# A minibinder on the sheet edge of a Haemophilus surface lipoprotein

The surface covered by this binder was an exposed strand edge, together with the adjoining sheet face and the loops around it, on the Slam-dependent surface lipoprotein from Haemophilus. Nothing here was measured; every structure and outcome is a prediction.

Target sequence, possibly a single domain: MNICCEKFRDSHFGIVSSQDENTADYLFYNGNPTQAMPMSGTASYQGHAVFHDTDGINDTKLLVGQSTFNVDFGNKKLNGTLTANTIKPVNITADIKNNTFTGSATSEDFANKTRVEVQGKFFGENAKELGGIAESHDYDFGAAFDAKKQ

Starting 94-residue minibinder: GKVTVDSDKNTVSVEFDPDDEEVEAEVEVELESGKTIIFYMLIFLSSSSSSSSEENVNGLTVESNDESVTFRFPLKNITDKIKYARLRSSSSRR

Predicted structure:
């Protein structure tokens, strides 16, 4: 049975942003953390992403896109891509430790000195969902994402 | 949804229906100085009915039970106190 299009049951994510130049945005993810992670095998995940508006004309415009991930539980590696109209793909690589992951993202859209850090977590039974954020420290890039195991 | 304020902590709380799948909202915040800030929220909710205060990421907290899901966030980099906040608009999808 295909569960790709069902509601997420153990995680949530989103953004809170404003037009004020002095306030910071909030990119967030959370949910019911996976207690017992798979120790071997691989899985694919599909979901959504929300991107902080970077066009500079309207700080409150949000871009919605898609996320895909491949996870290797044996080698504790996660690789994925965030996509949306009008942007180049954002490629994610991360290492898994217990039920969390940390890593970095790259894109043809990023300046050479831009460092985009990734953090996230697995949620639900048997790591059925994952969620996280990708952001640079200077706030030139920001996204929140989640995905459900296929 | 319902909006509340903690002026001592300069924090806004926004409450949504836990059965909603996706929520968009505009929260108007007026500061004591008369300045107004509009916060735009786009949130994809879990359908879990677990009653808990979730792990804090970037200073935003989420508290949920079978009646509501409450998102709470401080106004970072703003020293002026909150006078009031209200829900200017919202929409949701189940």
């Amino acid at each position: 049975m295909n569960i790709c299009c069902e509601k997420f049951r153990d995680s949530h994510f989103g953004i809170v942003s404003s037009q004020d130049e002095n306030t910071a945005d909030y990119l967030f993810y959370n949910g019911n953390p996976t207690q017992a992670m798979p120790m071997s095998g691989t899985a694919s995940y599909q979901g959504h992403a929300v991107f902080h508006d970077t066009d500079g004309i309207n700080d409150t415009k949000l871009l919605v896109g898609q996320s895909t991930f491949n996870v290797d539980f044996g080698n504790k590696k996660l690789n994925g891509t965030l996509t949306a109209n009008t942007i180049k793909p954002v490629n994610i690589t991360a290492d898994i430790k217990n039920n969390t992951f940390t890593g970095s993202a790259t894109s043809e859209d990023f300046a050479n000195k831009t460092r985009v850090e990734v953090q996230g977590k697995f949620f639900g039974e048997n790591a059925k969902e994952l969620g996280g954020i990708a952001e640079s420290h200077d706030y030139d890039f920001g996204a929140a994402f989640d995905a459900k195991k296929q | 949804g319902k909006v509340t304020v903690d002026s001592d902590k300069n924090t806004v709380s926004v409450e949504f229906d836990p059965d909603d799948e996706e929520v968009e909202a505009e929260v108007e915040v007026e500061l004591e100085s008369g300045k107004t800030i509009i916060f735009y929220m786009l949130i994809f909710l879990s359908s879990s009915s677990s009653s808990s205060s979730e792990e804090n990421v970037n200073g935003l907290t989420v508290e949920s039970n079978d009646e509501s899901v409450t998102f709470r966030f401080p106004l970072k980099n703003i020293t002026d106190k909150i006078k009031y906040a209200r829900l200017r608009s919202s929409s949701s999808r189940r």

Binder strand 4 paired with the target backbone at F13, I15 and S17, while other binder strands lay across target Y26 and F28. Each variant carried one substitution and was compared with the baseline, meaning the best design up to that point.

## The binder's flank over the target sheet

The first substitution was K to L at position 76, a loop site where lysine rested against target A24. For this binder, it was predicted to hinder binding. Leucine found no lasting partner, and nearby binder P74 and N77 lost their hydrogen bonds to the target, suggesting that the whole segment had loosened.

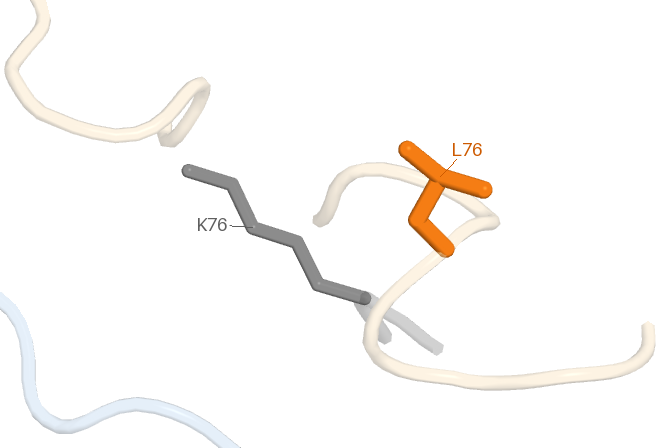
K to L at position 76, with the old binder overlaid on the new pose, the old side chain gray and the new one orange; target residues, blue in close-ups, were too distant to draw. Dashes in these pictures mark polar contacts in a single prediction; a bond that most other predictions lack is treated as absent in the text.

N to Y at position 77 replaced a loop asparagine that hydrogen-bonded to the backbone of target N22. Built from the same baseline, this variant was the weaker predicted binder. Tyrosine lay against target T23, A24 and Y26, which apparently did not repay the loss of the N22 bond and of the bond from binder P74 to target Y26.

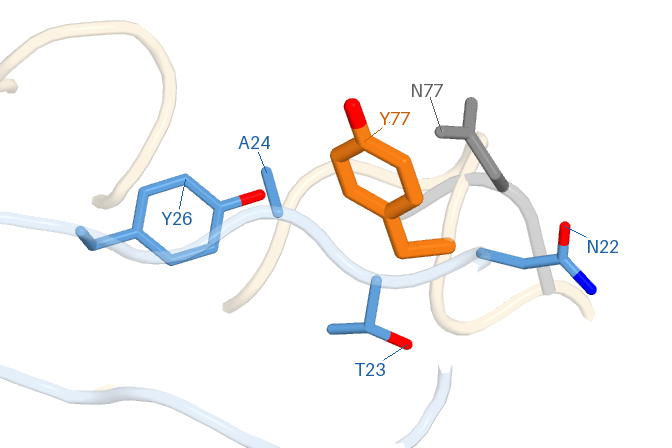
N to Y at position 77, with the old binder overlaid, beside target N22, T23, A24 and Y26.

In strand 5, E to W at position 55 removed a glutamate that formed a salt bridge with target K121 and bonded through its backbone to target N30. Modelled binding held, and the baseline stayed. Tryptophan covered target H12, F28, Y29 and N30, probably an even trade of polar contacts for buried surface.

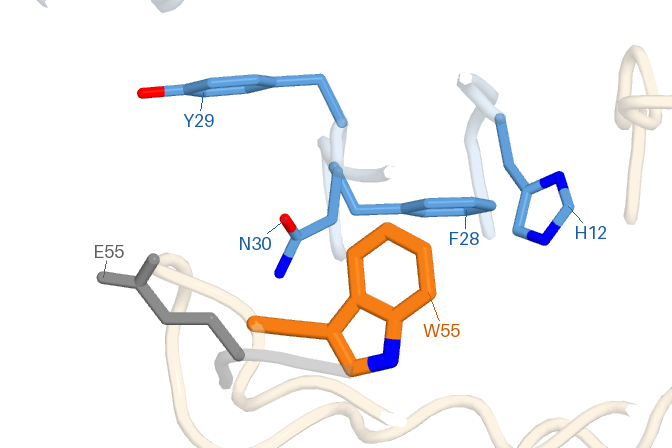
E to W at position 55, with the old binder overlaid, beside target H12, F28, Y29 and N30.

## The paired strand and the loop beyond it

F to Y at position 44 added a hydroxyl to a strand 4 ring that touched target F13 and V50. The substitution was computed to be binding-neutral and was not kept. Tyrosine preserved those contacts and the backbone pairing and also reached target H48, so the hydroxyl seemed to fit without contributing much.

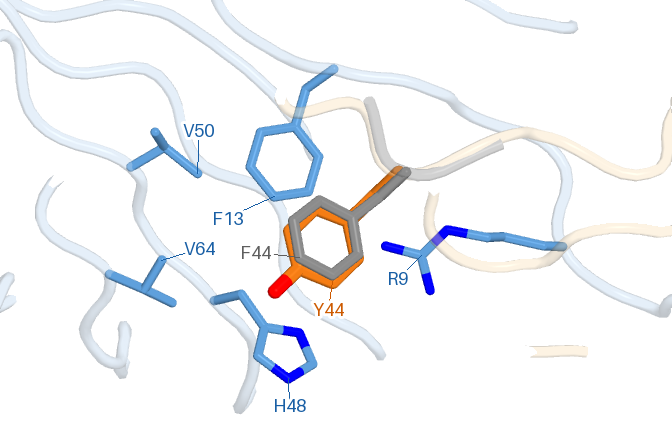
F to Y at position 44, near target F13, H48 and V50.

Y to K at position 40 changed a residue that paired with the backbone of target S17 and leaned on target T60. This variant was the stronger predicted binder and became the baseline. Lysine kept the pairing and lay against target L62. Its charge plausibly suited the target loop carrying D53 and D55, although no steady salt bridge appeared in this model.

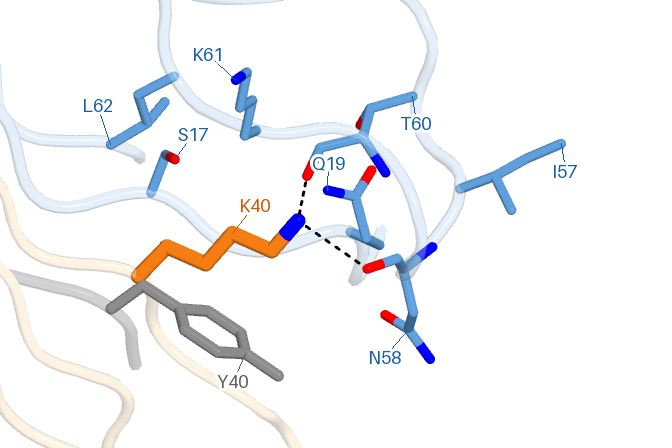
Y to K at position 40, near target S17, N58, T60 and L62.

S to L at position 49 altered the loop after strand 4, where this serine had no consistent contact with the target. Predicted binding improved, and L49 joined K40 in the baseline. Leucine settled against target S11, H12 and G31, probably covering surface that serine was too small to use. Farther away, binder E24 gained a salt bridge to target K61 and binder K40 met target D53, so the benefit may not have been purely local.

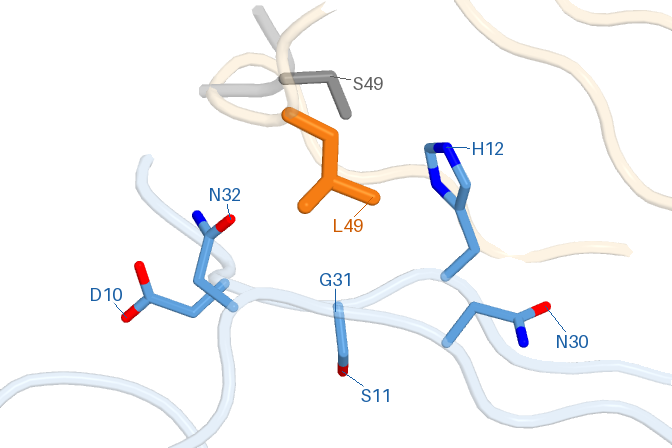
S to L at position 49, near target S11, H12 and G31.

In the same loop, S to G at position 46 removed a side chain that hydrogen-bonded to the backbone of target R9 and nestled against target D10 and S11. For this binder, that was predicted to hinder binding. Glycine made only a backbone bond to target S11. The missing hydroxyl and a more flexible loop were likely causes.

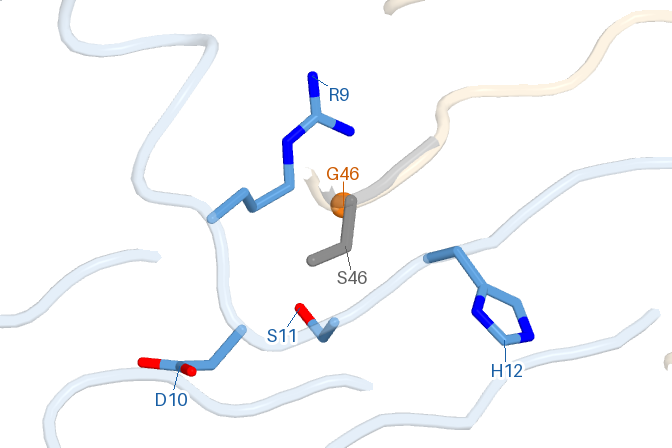
S to G at position 46, near target R9, D10, S11 and H12.

S to D at position 48 replaced another serine bonded to the backbone of target R9. The variant was a far weaker predicted binder than the baseline. Aspartate gained a backbone bond to target N32, but lost the R9 bond and sat close to target D10, where the negative charges probably repelled each other.

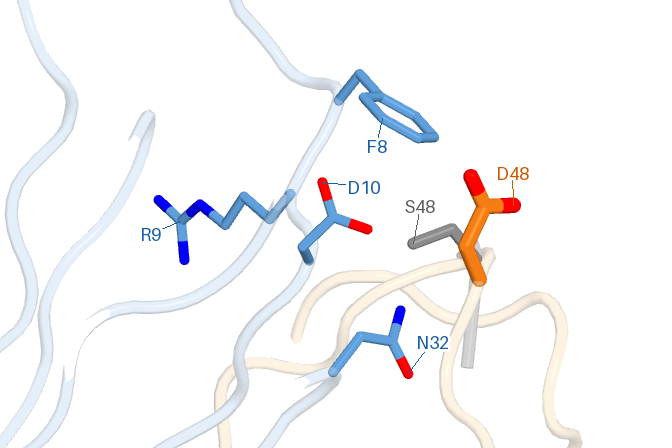
S to D at position 48, near target R9, D10 and N32.

At the opposite end of strand 4, K to A at position 35 removed the lysine that formed a salt bridge with target D20. Computed binding worsened sharply. Alanine made no lasting contact, and binder K40 also lost its bridge to target D53. The original charge pair likely anchored this end of the strand.

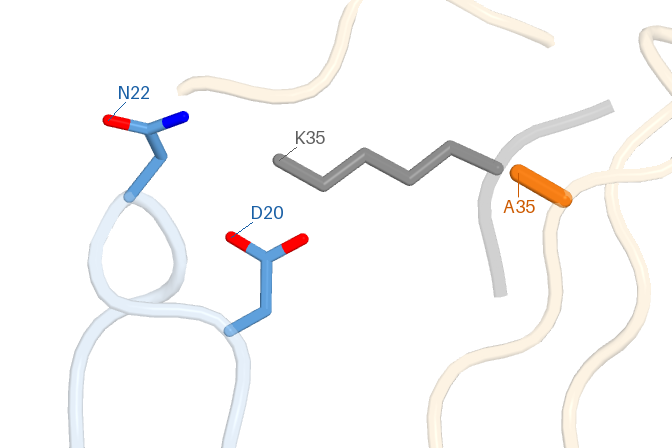
K to A at position 35, near target D20 and N22.

S to L at position 46 put a bulky side chain where serine fitted against target R9, D10 and S11. It was predicted to hinder binding severely, and leucine ended up out of steady contact with the target. Together with the glycine result, this suggested that the site needed both small size and a hydrogen-bonding group.

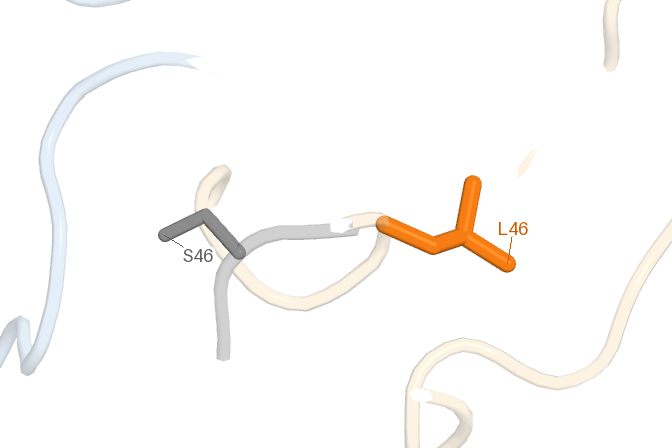
S to L at position 46, with the old binder overlaid and no target residue near enough to draw.

## Side chains of binder strands 3 and 4

E to D at position 21 shortened a strand 3 glutamate that only grazed target R9. This variant was much the weaker binder in the prediction. Aspartate formed a salt bridge with that arginine, but binder K40 lost its links to target D55 and I57. A shifted pose may have been responsible, though the local contacts did not explain so large a drop.

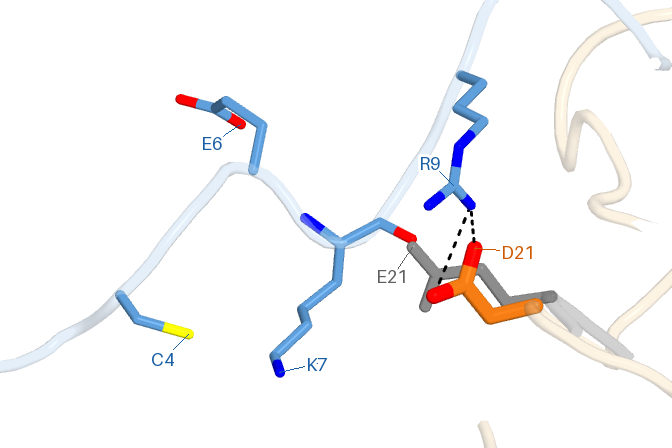
E to D at position 21, near target E6, K7 and R9.

F to H at position 39 changed a strand 4 ring seated on target V16, S18 and T23. Predicted binding worsened. Histidine still touched V16 and S18 but no longer reached T23, and the smaller, more polar ring probably covered this patch less well.

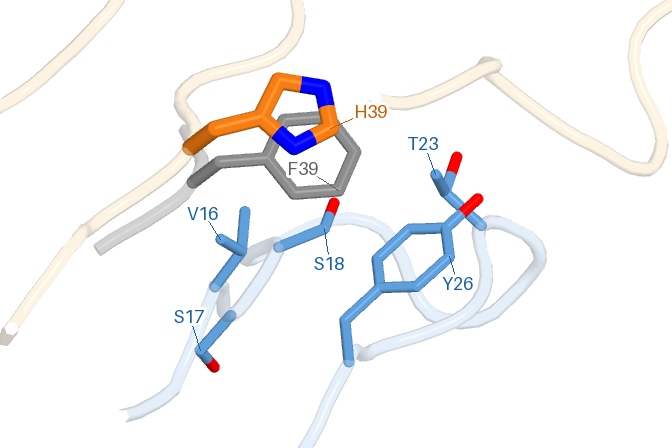
F to H at position 39, near target V16, S18 and T23.

M to F at position 41 replaced a methionine that also touched target V16. For this binder, the substitution was computed to hinder binding greatly. Phenylalanine kept that contact and found no other, while binder E24 parted from target K61, as it had in several other variants. The rigid ring may have fitted poorly where methionine could bend.

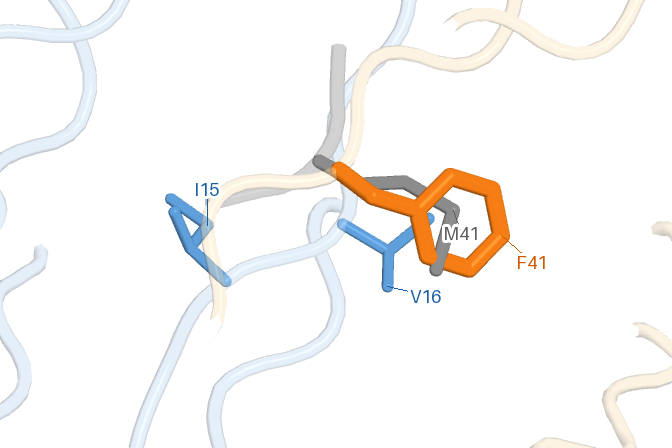
M to F at position 41, near target I15 and V16.

K to F at position 40 removed a lysine that, in the current baseline, formed salt bridges with target D53 and D55 and hydrogen bonds to the target backbone at I57 and T60. The variant was a far weaker predicted binder. Phenylalanine retained only the backbone pairing with target S17. Like the original tyrosine, it offered the acidic loop no positive charge, which probably explained why both rings trailed lysine.

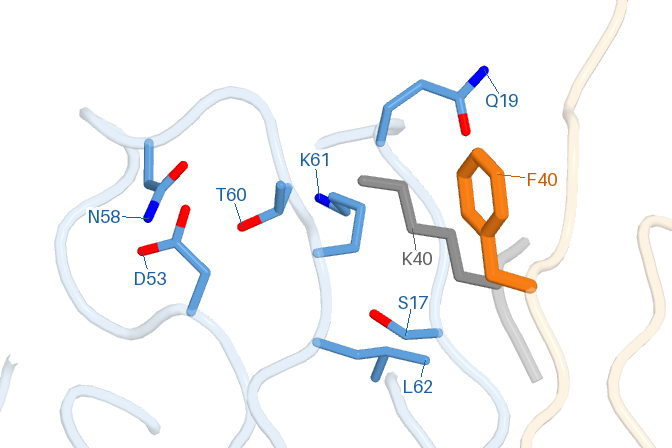
K to F at position 40, near target S17, D53, N58, T60 and L62.

E to D at position 24 shortened the strand 3 acid paired with target K61. Modelled binding held, and the baseline kept its glutamate. Aspartate preserved both the packing and the salt bridge, suggesting that either length could deliver the charge.

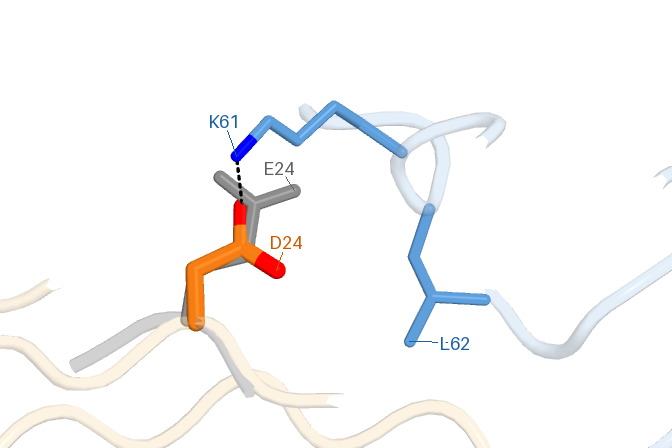
E to D at position 24, near target K61 and L62.

L to D at position 45 put an acid at the end of strand 4, where leucine rested on target H12. This was predicted to hinder binding heavily. Aspartate kept that contact and formed a salt bridge with target R9, but also approached target D146. Repulsion and the cost of stripping water from a charge probably outweighed the new bridge.

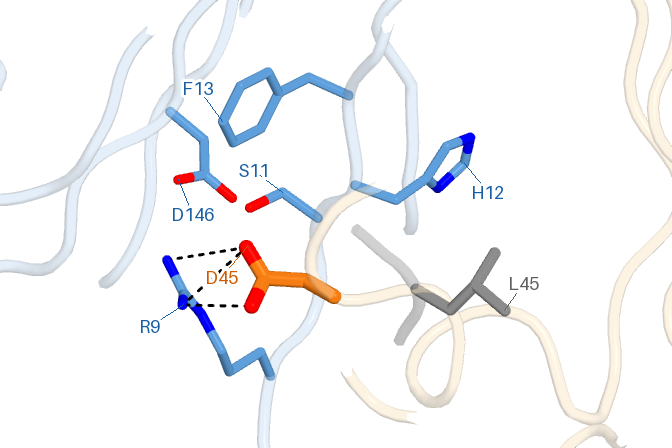
L to D at position 45, near target R9, H12 and D146.

## The interface as a whole

The best design carried Y to K at position 40 and S to L at position 49. It was predicted to bind far better than the starting design, and its interface was modelled with confidence.

Final sequence: GKVTVDSDKNTVSVEFDPDDEEVEAEVEVELESGKTIIFKMLIFLSSSLSSSSEENVNGLTVESNDESVTFRFPLKNITDKIKYARLRSSSSRR

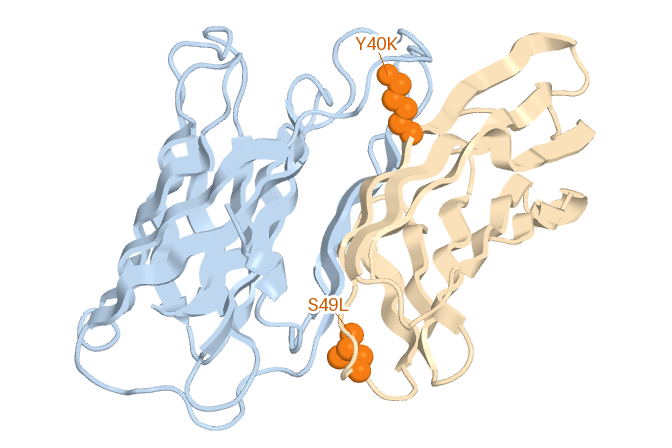
The final complex, with the target pale blue, the binder pale orange and the side chains that differ from the start as orange spheres.

The predictions favored a binder strand whose backbone at positions 40, 42 and 44 paired with target S17, I15 and F13. Nonpolar side chains lined it: binder F39 and a flexible M41 over target V16, L42 and an aromatic residue at 44 over target V50, and L45 on target H12. Binder L60, F71 and F73 covered the patch around target Y26 and F28, although they were never varied.

Around that core, the models favored lysine at binder position 35 for target D20 and at 40 for target D53 and D55, and accepted either acid at 24 for target K61. In the binder loop, they preferred small, hydrogen-bonding serines at 46 and 48 and a leucine at 49. On the flank, they preferred K76 and N77 to the more hydrophobic replacements tried.

They disfavored aspartate at binder positions 45 and 48, near the target's own acids, as well as a shorter acid at 21, a polar ring at 39, aromatic rings at 40 or 41, and glycine or bulk at 46. A new salt bridge or extra packing was not enough to improve predicted binding when it came at the expense of well-matched contacts elsewhere.